Researcher: The target is the HSR domain of interferon-induced protein 75 from Mus caroli: MFTLTKALEKALLQHFIYMKVNIAYAINKSFPFFETLRDNSFITERMYKESLEACQNLVPLSKVVHNILTSLEQTFQPSVLLTLFSQVNLREYPSLVAIFRSFRNVGY

The starting design is a 120-residue nanobody: QLQLVESGGGLVQAGGSLRLSCTASGRTYVMGWFRQGPGKEREFVARIMWSSGSTYYADSVKGRFTISRDNAKNTLYLQMNSLKSEDTAVYYCAARGLGDVPYYLGDNSWGKGTRVTVSS

Predicted structure:
């Protein structure tokens, strides 16, 4: 059963694109951002391992995260927002709370 | 916040060698070296995983540079041999700290840099 209209999905995607940099800077540590996305099948095991390898090679974390967000944009599923703004992520990344609130106004 | 202090830079003739050092104020997950030449962007040189000792090098330095560490001294080294004029740069130590929770990888900490000049 569908729970979202095409118009709402488009608005959520546009807002996600608008907020990508803000989200990337909110992710100030690797765990559990990458793990929650991998465990919920929003990124592949290959994408997960490549992201951790980039961190091991001292690529700035915000750039690694932004690359993942860009991949999520290209395959955008609104349900990814439930994982991104899950209770565990909001707890571990407090700066996500303000970003999460900004999604409440989408489509209004 | 990790503090990183580099040393060992200087003037050297092409073909010569230098050894850089970087001392960290705390435990690290990974440490490495970056460099920035005149008019260029900062570029990766090498990194070493602190626990395992696993290394990785940029192609431009493979076979000439060796990264190593001394766990007891919290010190990272870069042995630079067969130096070329294009190795002239400010060399920056970089690290990710080992946090209180498993698999915590924060953003990079950076040293102030140490200058290496290779004269022809």
């Amino acid at each position: 059963m569908f729970t979202l209209t095409k118009a709402l999905e488009k608005a959520l995607l546009q807002h996600f694109i608008y907020m990508k940099v803000n989200i990337a800077y909110a992710i100030n540590k690797s765990f559990p951002f990458f793990e929650t996305l991998r465990d919920n099948s929003f990124i592949t095991e290959r994408m997960y391992k490549e992201s951790l390898e980039a961190c091991q090679n001292l690529v700035p974390l915000s750039k690694v995260v932004h690359n993942i967000l860009t991949s999520l944009e290209q395959t955008f599923q609104p349900s990814v927002l439930l994982t991104l703004f899950s209770q565990v992520n909001l707890r571990e990344y407090p700066s996500l709370v303000a970003i999460f609130r900004s999604f409440r106004n989408v489509g209004y | 916040q990790l503090q990183l202090v580099e040393s060992g830079g200087g003037l050297v003739q092409a073909g010569g060698s230098l050894r850089l050092s970087c001392t960290a104020s705390g435990r690290t997950y990974v440490m490495g070296w970056f460099r920035q030449g005149p008019g260029k962007e900062r570029e990766f040189v090498a990194r070493i995983m602190w626990s395992s000792g696993s290394t990785y090098y940029a192609d431009s330095v493979k076979g000439r540079f060796t990264i190593s560490r001394d766990n007891a001294k919290n010190t990272l080294y870069l042995q630079m041999n067969s130096l070329k004029s294009e190795d002239t740069a400010v060399y920056y130590c970089a690290a990710r700290g080992l946090g209180d929770v498993p698999y915590y990888l924060g953003d990079n900490s950076w040293g102030k840099g140490t200058r290496v000049t290779v004269s022809s």

How does it sit on the target?

Modeller: It has no reliable placement, so we cannot assign it contacts. Every structure and outcome here is a computed prediction, not a laboratory measurement. Residues are numbered sequentially along each chain, without an antibody numbering scheme. Each trial makes substitutions in the best binder so far, the incumbent.

Researcher: Following Arg47Ser+Met49Ser+Leu105Tyr, how does the binder compare with the start?

Modeller: It is predicted to bind comparably. Two long side chains shrink to serine and a leucine becomes aromatic, but the pose remains uncertain, and the individual effects cannot be separated. The start stays the incumbent.

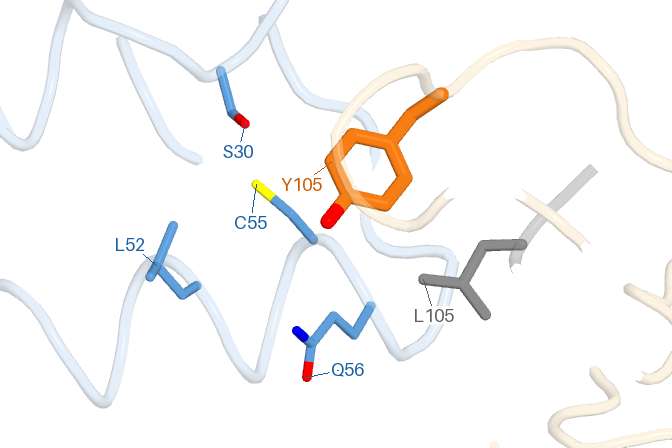
Leu105Tyr, with the old binder laid onto the new pose, shows the old side chain in gray, the new in orange, and target Ser30, Leu52, Cys55 and Gln56 in blue. Here and below, any dashes link polar atoms that lie close in one sampled model; some don't hold up in repeat predictions, and the text doesn't count them.

Researcher: Is Asp107His, in the binder's long CDR3 loop, a gain or a loss?

Modeller: A predicted loss, so it is dropped. An imidazole ring replaces a negatively charged group, but neither version has a dependable pose whose contacts could explain the result.

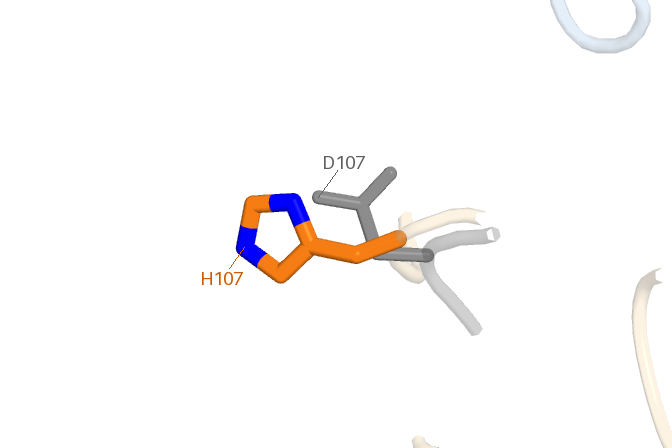
Asp107His is shown with the old binder laid onto the new pose and no target residue close enough to draw.

Researcher: Does Met49Leu make the binder stickier?

Modeller: Yes, slightly stickier in the prediction, and it becomes the incumbent. A pose now emerges, with binder Leu49, at the start of CDR2, resting against target Gln56. Leucine is hydrophobic like methionine but less flexible, which may give the glutamine's carbon chain a steadier surface.

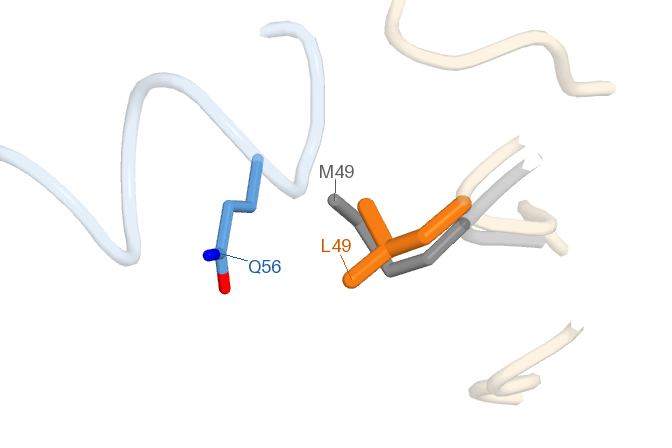
Met49Leu is shown beside target Gln56.

Researcher: Does the Leu105Gln variant bind more tightly than this incumbent?

Modeller: No, it is expected to bind about as tightly, so Leu105 stays. The leucine lies against target Ser30, whereas glutamine meets target Lys29. Binder Asp107 gains hydrogen bonds to target Ser62, while binder Tyr103 loses its packing against target Phe31. These changes may cancel out.

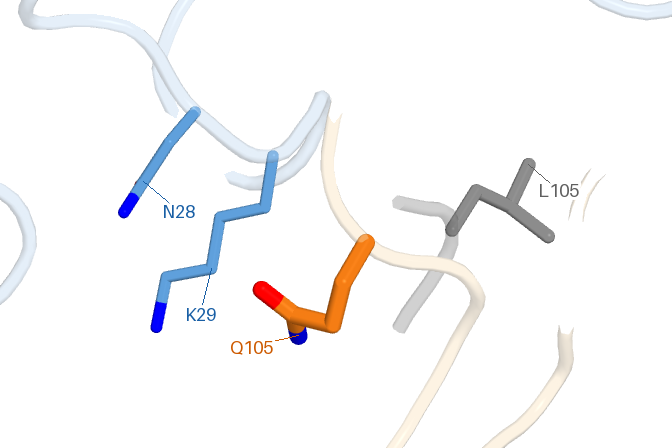
Leu105Gln is shown near target Asn28 and Lys29, with the old binder laid onto the new pose.

Researcher: Would Arg47His bind better or worse?

Modeller: Worse, by prediction. Binder Arg47 hydrogen-bonds to target Asn57, and with histidine the placement becomes uncertain. The shorter side chain probably cannot reach that partner. Arginine is kept.

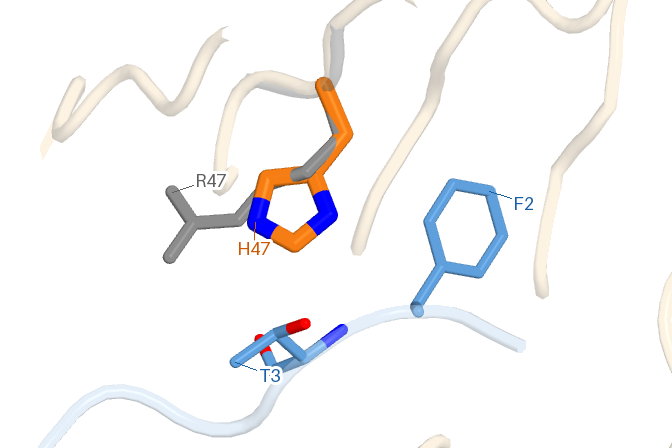
Arg47His is shown near target Phe2 and Thr3, with the old binder superimposed on the new pose.

Researcher: How does binding compare after Gly32Glu?

Modeller: It is computed to be worse. Binder Gly32 only grazes target Leu58, and the glutamate variant has no clear pose. A larger, charged group may crowd that hydrophobic side chain, for which glycine leaves room. Gly32 stays.

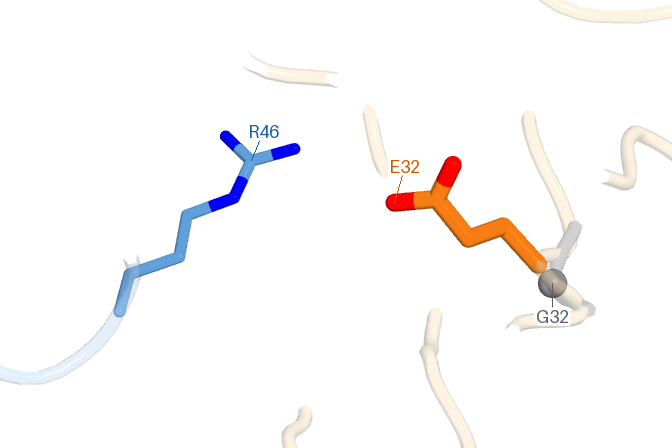
Gly32Glu is shown near target Arg46, with the old binder laid onto the new pose.

Researcher: Is Tyr29Leu, in CDR1, a gain or a loss?

Modeller: Seemingly a loss, going by the prediction. Binder Tyr29 both packs against target Gln56 and hydrogen-bonds to it, while leucine leaves the pose in doubt. It has neither the flat ring nor the hydroxyl, which together may suit the glutamine's amide. Tyrosine is retained.

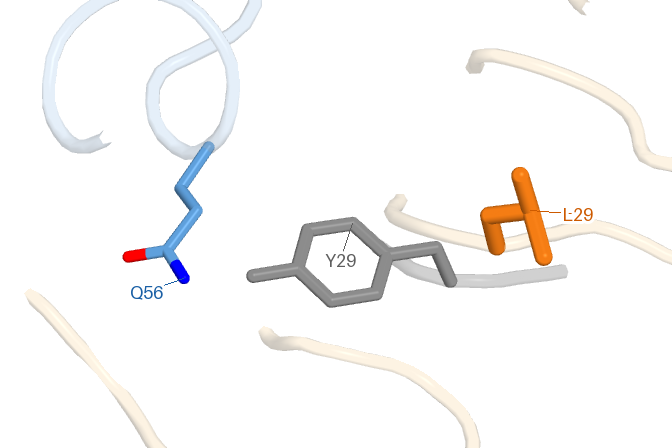
Tyr29Leu is shown beside target Gln56.

Researcher: Does Val30Ala+Tyr103Lys+Asp107Pro make it stickier?

Modeller: No, it is modelled as less sticky and is set aside. In the incumbent, Val30 touches target Leu58, Tyr103 meets target Phe31, and Asp107 hydrogen-bonds to the backbone of target Leu61. The variant cannot be placed reliably. Reduced hydrophobic bulk, a lost ring or proline's backbone constraint could each contribute.

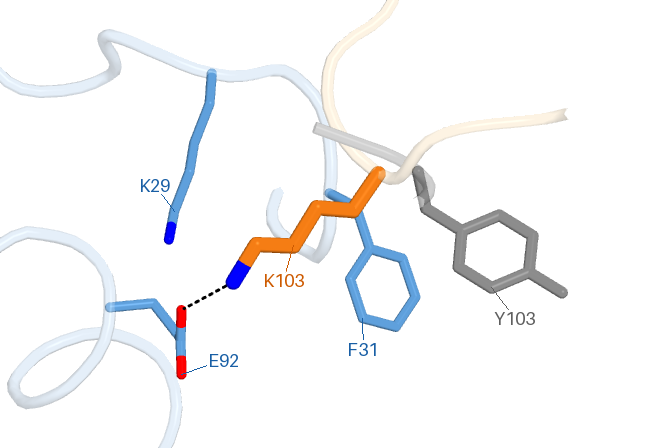
Tyr103Lys is shown with target Lys29, Phe31 and Glu92.

Researcher: Does Asn108Leu bind more tightly?

Modeller: No, about as tightly in the prediction, so the incumbent stands. Binder Asn108 lies against target Leu58 and hydrogen-bonds to its backbone. Leucine's hydrophobicity might offset the loss of the amide, but the new pose is too uncertain to confirm that.

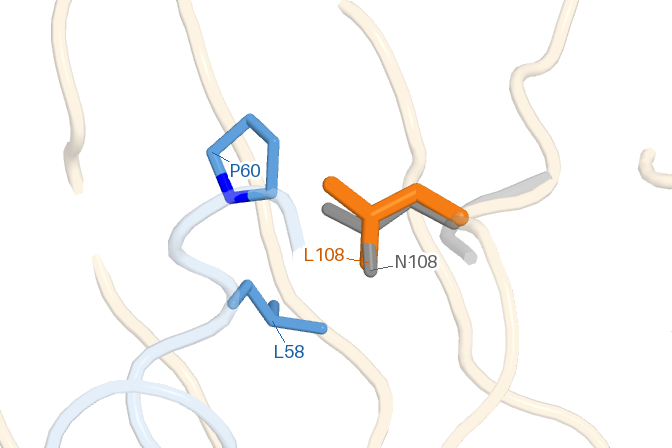
Asn108Leu is shown with target Leu58 and Pro60.

Researcher: Would Gly99Asp+Tyr103His+Asn108Ile bind better or worse?

Modeller: Slightly better, as modelled, and all three substitutions carry forward. Binder position 99 has no consistent contact before or after, and position 103 loses its contact with target Phe31. Ile108 gives up the asparagine's hydrogen bond but packs against both Leu58 and Pro60 of the target, while binder Leu105 picks up target Cys55. The added hydrophobic packing may help, though no single substitution can take the credit.

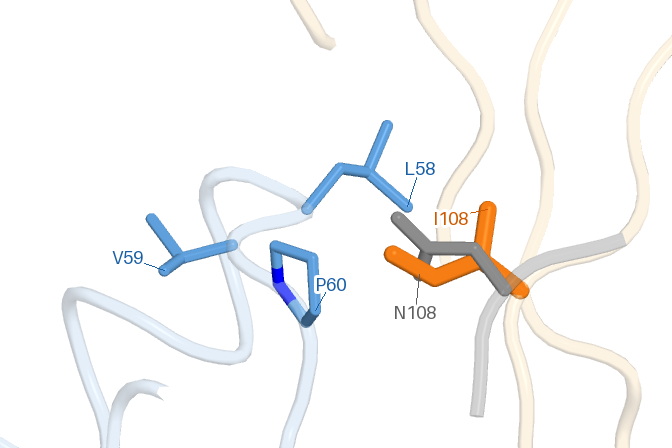
Asn108Ile is shown with target Leu58, Val59 and Pro60.

Researcher: Following Leu49Gln, how does the binder compare with the new incumbent?

Modeller: Predicted binding is far worse. Leu49 rests on target Gln56, and with glutamine there is no trustworthy pose. A polar amide is probably costly to bury where leucine offers a nonpolar surface, even opposite a polar residue. Leucine stays.

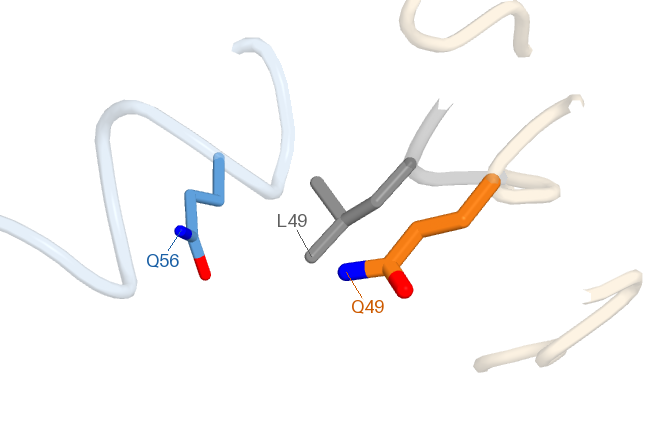
Leu49Gln is shown beside target Gln56.

Researcher: Is Asp107Val a gain or a loss?

Modeller: A predicted gain, making it the incumbent. Asp107 by now only brushes target Asn28, and valine has no lasting contact itself. Nearby, binder Tyr104 and Gly106 gain backbone-to-backbone hydrogen bonds with target Ser30 and Asn28, respectively. Tyr104 also takes over from binder Leu105 against target Cys55. Valine favors an extended backbone, so it may help by shaping the loop to pair with the target's.

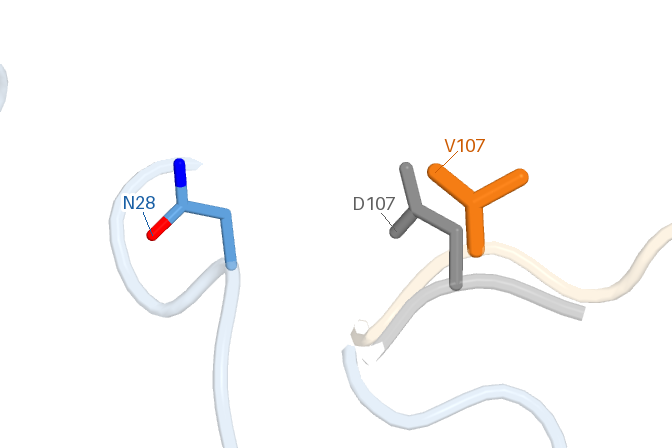
Asp107Val is shown near target Asn28.

Researcher: Does Gly106His make the binder stickier?

Modeller: No, it is predicted to be far less sticky. Gly106 makes that backbone bond with target Asn28, and histidine leaves the placement unresolved. Such a close approach may need glycine's small size or its unusual backbone angles. Glycine is kept.

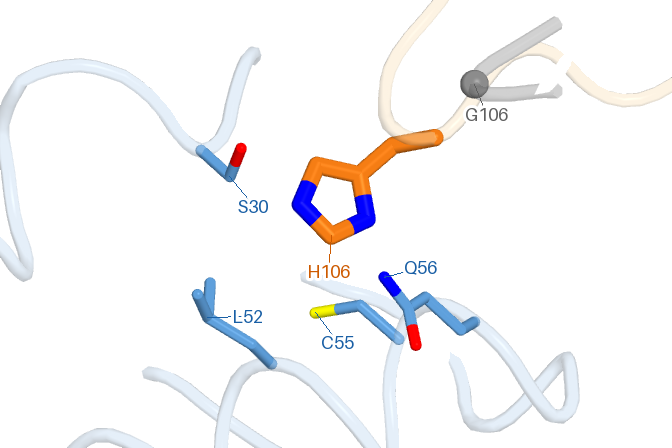
Gly106His is shown with target Ser30, Leu52, Cys55 and Gln56, the old binder laid onto the new pose.

Researcher: Does His103Leu bind more tightly?

Modeller: No, much less tightly, as computed, and it is dropped. In this incumbent His103 does lie against target Phe31, while the leucine variant has no settled pose. Hydrophobicity alone seems insufficient here, and a flat ring may fit the phenylalanine better.

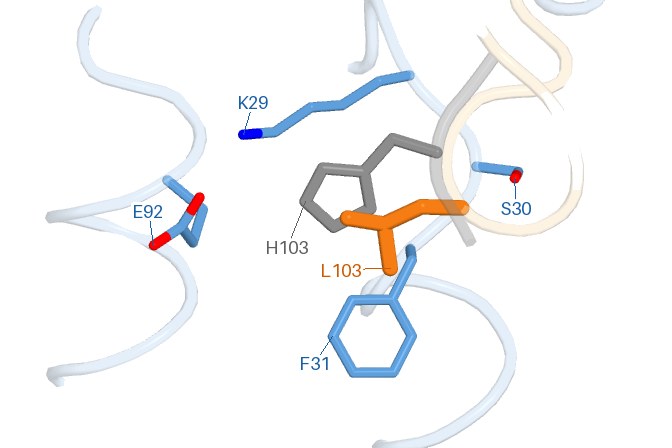
His103Leu is shown with target Lys29, Ser30, Phe31 and Glu92.

Researcher: Would His103Tyr bind better or worse?

Modeller: Better, by prediction, so the starting residue returns in the new incumbent. Both rings contact target Phe31, and tyrosine's larger one may cover it more fully, although binder Ile108 loses a contact with target Val59. This suggests that the earlier triple substitution improved despite its histidine, though the surrounding loop has changed since.

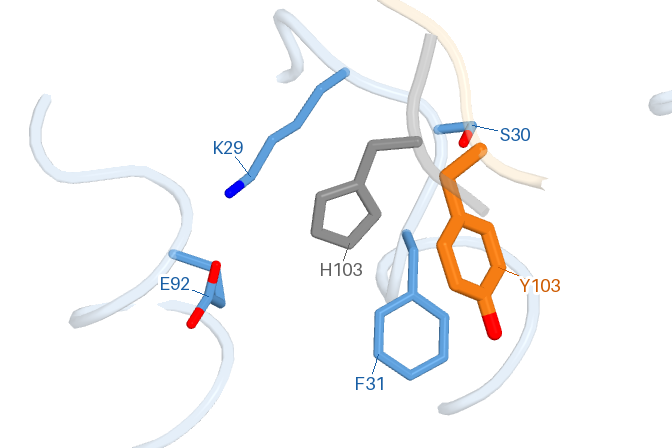
His103Tyr is shown with target Lys29, Ser30, Phe31 and Glu92.

Researcher: How does binding compare after Arg96Ile?

Modeller: It is expected to be far worse. Binder Arg96, near the base of CDR3, hydrogen-bonds to the backbone of target Cys55 and Val59 and also packs against that cysteine. Isoleucine has neither the reach nor the side-chain donors, which probably explains why its pose is uncertain. Arginine stays.

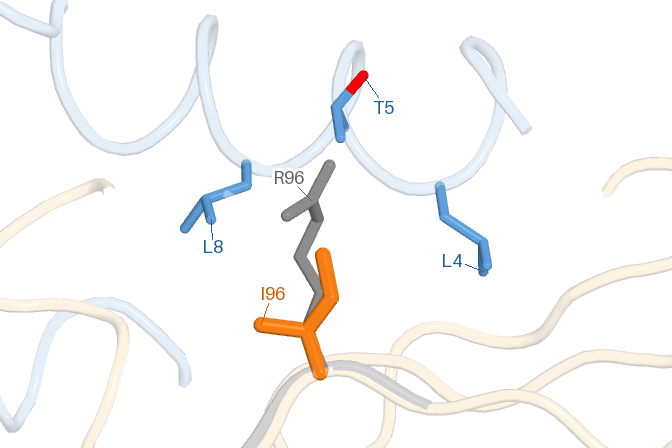
Arg96Ile is shown near target Leu4, Thr5 and Leu8, with the old binder superimposed on the new pose.

Researcher: Is Pro102Gly a gain or a loss?

Modeller: A slight predicted gain, and it carries forward. Neither residue holds a steady contact with the target, and binder Ile108 loses its packing against target Pro60, so the contacts do not explain it. Glycine might let the loop relax beside binder Tyr103.

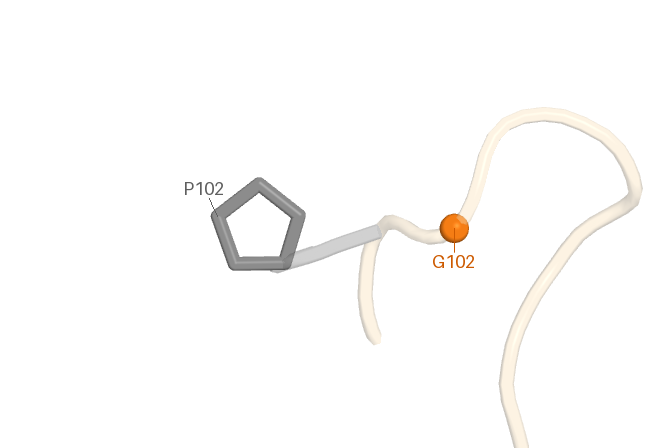
Pro102Gly is shown with no target residue close enough to draw.

Researcher: Does Tyr56Thr make the binder stickier?

Modeller: No, less sticky in the prediction, so binder Tyr56 stays. Either side chain only skims target Asn57. The variant even adds a backbone bond between binder Gly106 and target Leu61, and packing of binder Ile108 against target Val59 and Pro60. The contacts do not account for the loss.

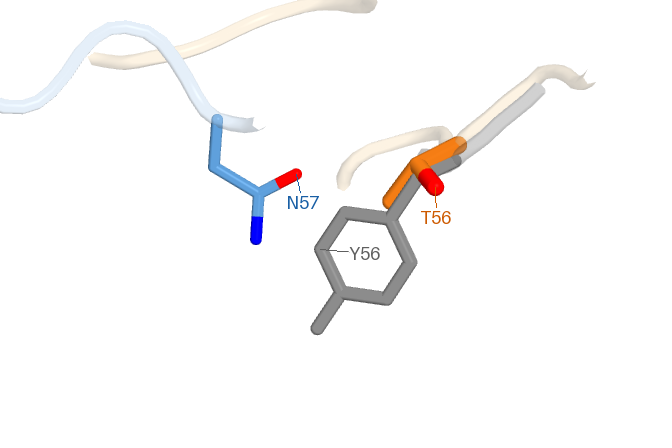
Tyr56Thr is shown near target Asn57.

Researcher: Does Val30Ile+Tyr103Ile+Gly106Leu bind more tightly?

Modeller: No, it is modelled to bind far less tightly and is not kept. It alters the binder's partners for target Leu58, Phe31 and Asn28 at once, and no reliable pose remains. The result agrees with the single substitutions that remove the ring at 103 or the glycine at 106, but the blame cannot be apportioned.

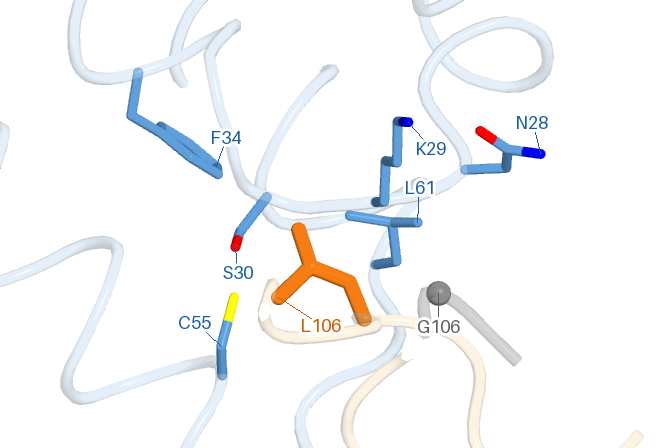
Gly106Leu is shown with target Asn28, Lys29, Ser30, Phe34, Cys55 and Leu61.

Researcher: Which design is best overall?

Modeller: The one carrying Met49Leu+Gly99Asp+Pro102Gly+Asp107Val+Asn108Ile. It is predicted to bind far better than the start, with moderate confidence in its interface. Its sequence is: QLQLVESGGGLVQAGGSLRLSCTASGRTYVMGWFRQGPGKEREFVARILWSSGSTYYADSVKGRFTISRDNAKNTLYLQMNSLKSEDTAVYYCAARGLDDVGYYLGVISWGKGTRVTVSS

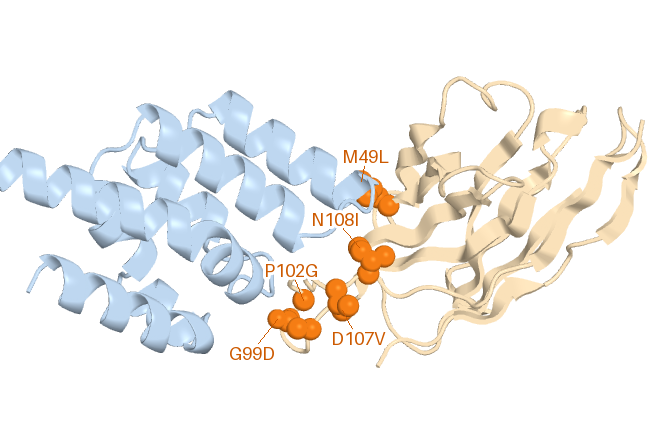
The whole final complex is shown with the target in pale blue, the binder in pale orange and the side chains that differ from the start as orange spheres.

Researcher: What does this target want from a binder?

Modeller: The predictions favor engaging two patches. The first runs from target Cys55 to Val59. There, binder Tyr29 and a nonpolar Leu49 meet target Gln56. Long hydrogen-bond donors are favored at Arg47, which reaches target Asn57 and the Gln56 backbone, and at Arg96, which reaches the backbone of target Cys55 and Val59. The binder's hydrophobic Val30, Phe34 and Ile108 gather around target Leu58.

The second patch is the target loop from Asn28 to Phe31. It pairs backbone to backbone with binder Tyr104 and Gly106, and its Phe31 favors a ring at binder position 103, with tyrosine the best of those tried. Valine at binder position 107 and, slightly, glycine at 102 seem to help indirectly.

The predictions argue against shortening either arginine, putting glutamine at 49, replacing glycine with a bulky residue at 32 or 106, or giving up the binder's aromatic rings at 29, 56 or 103.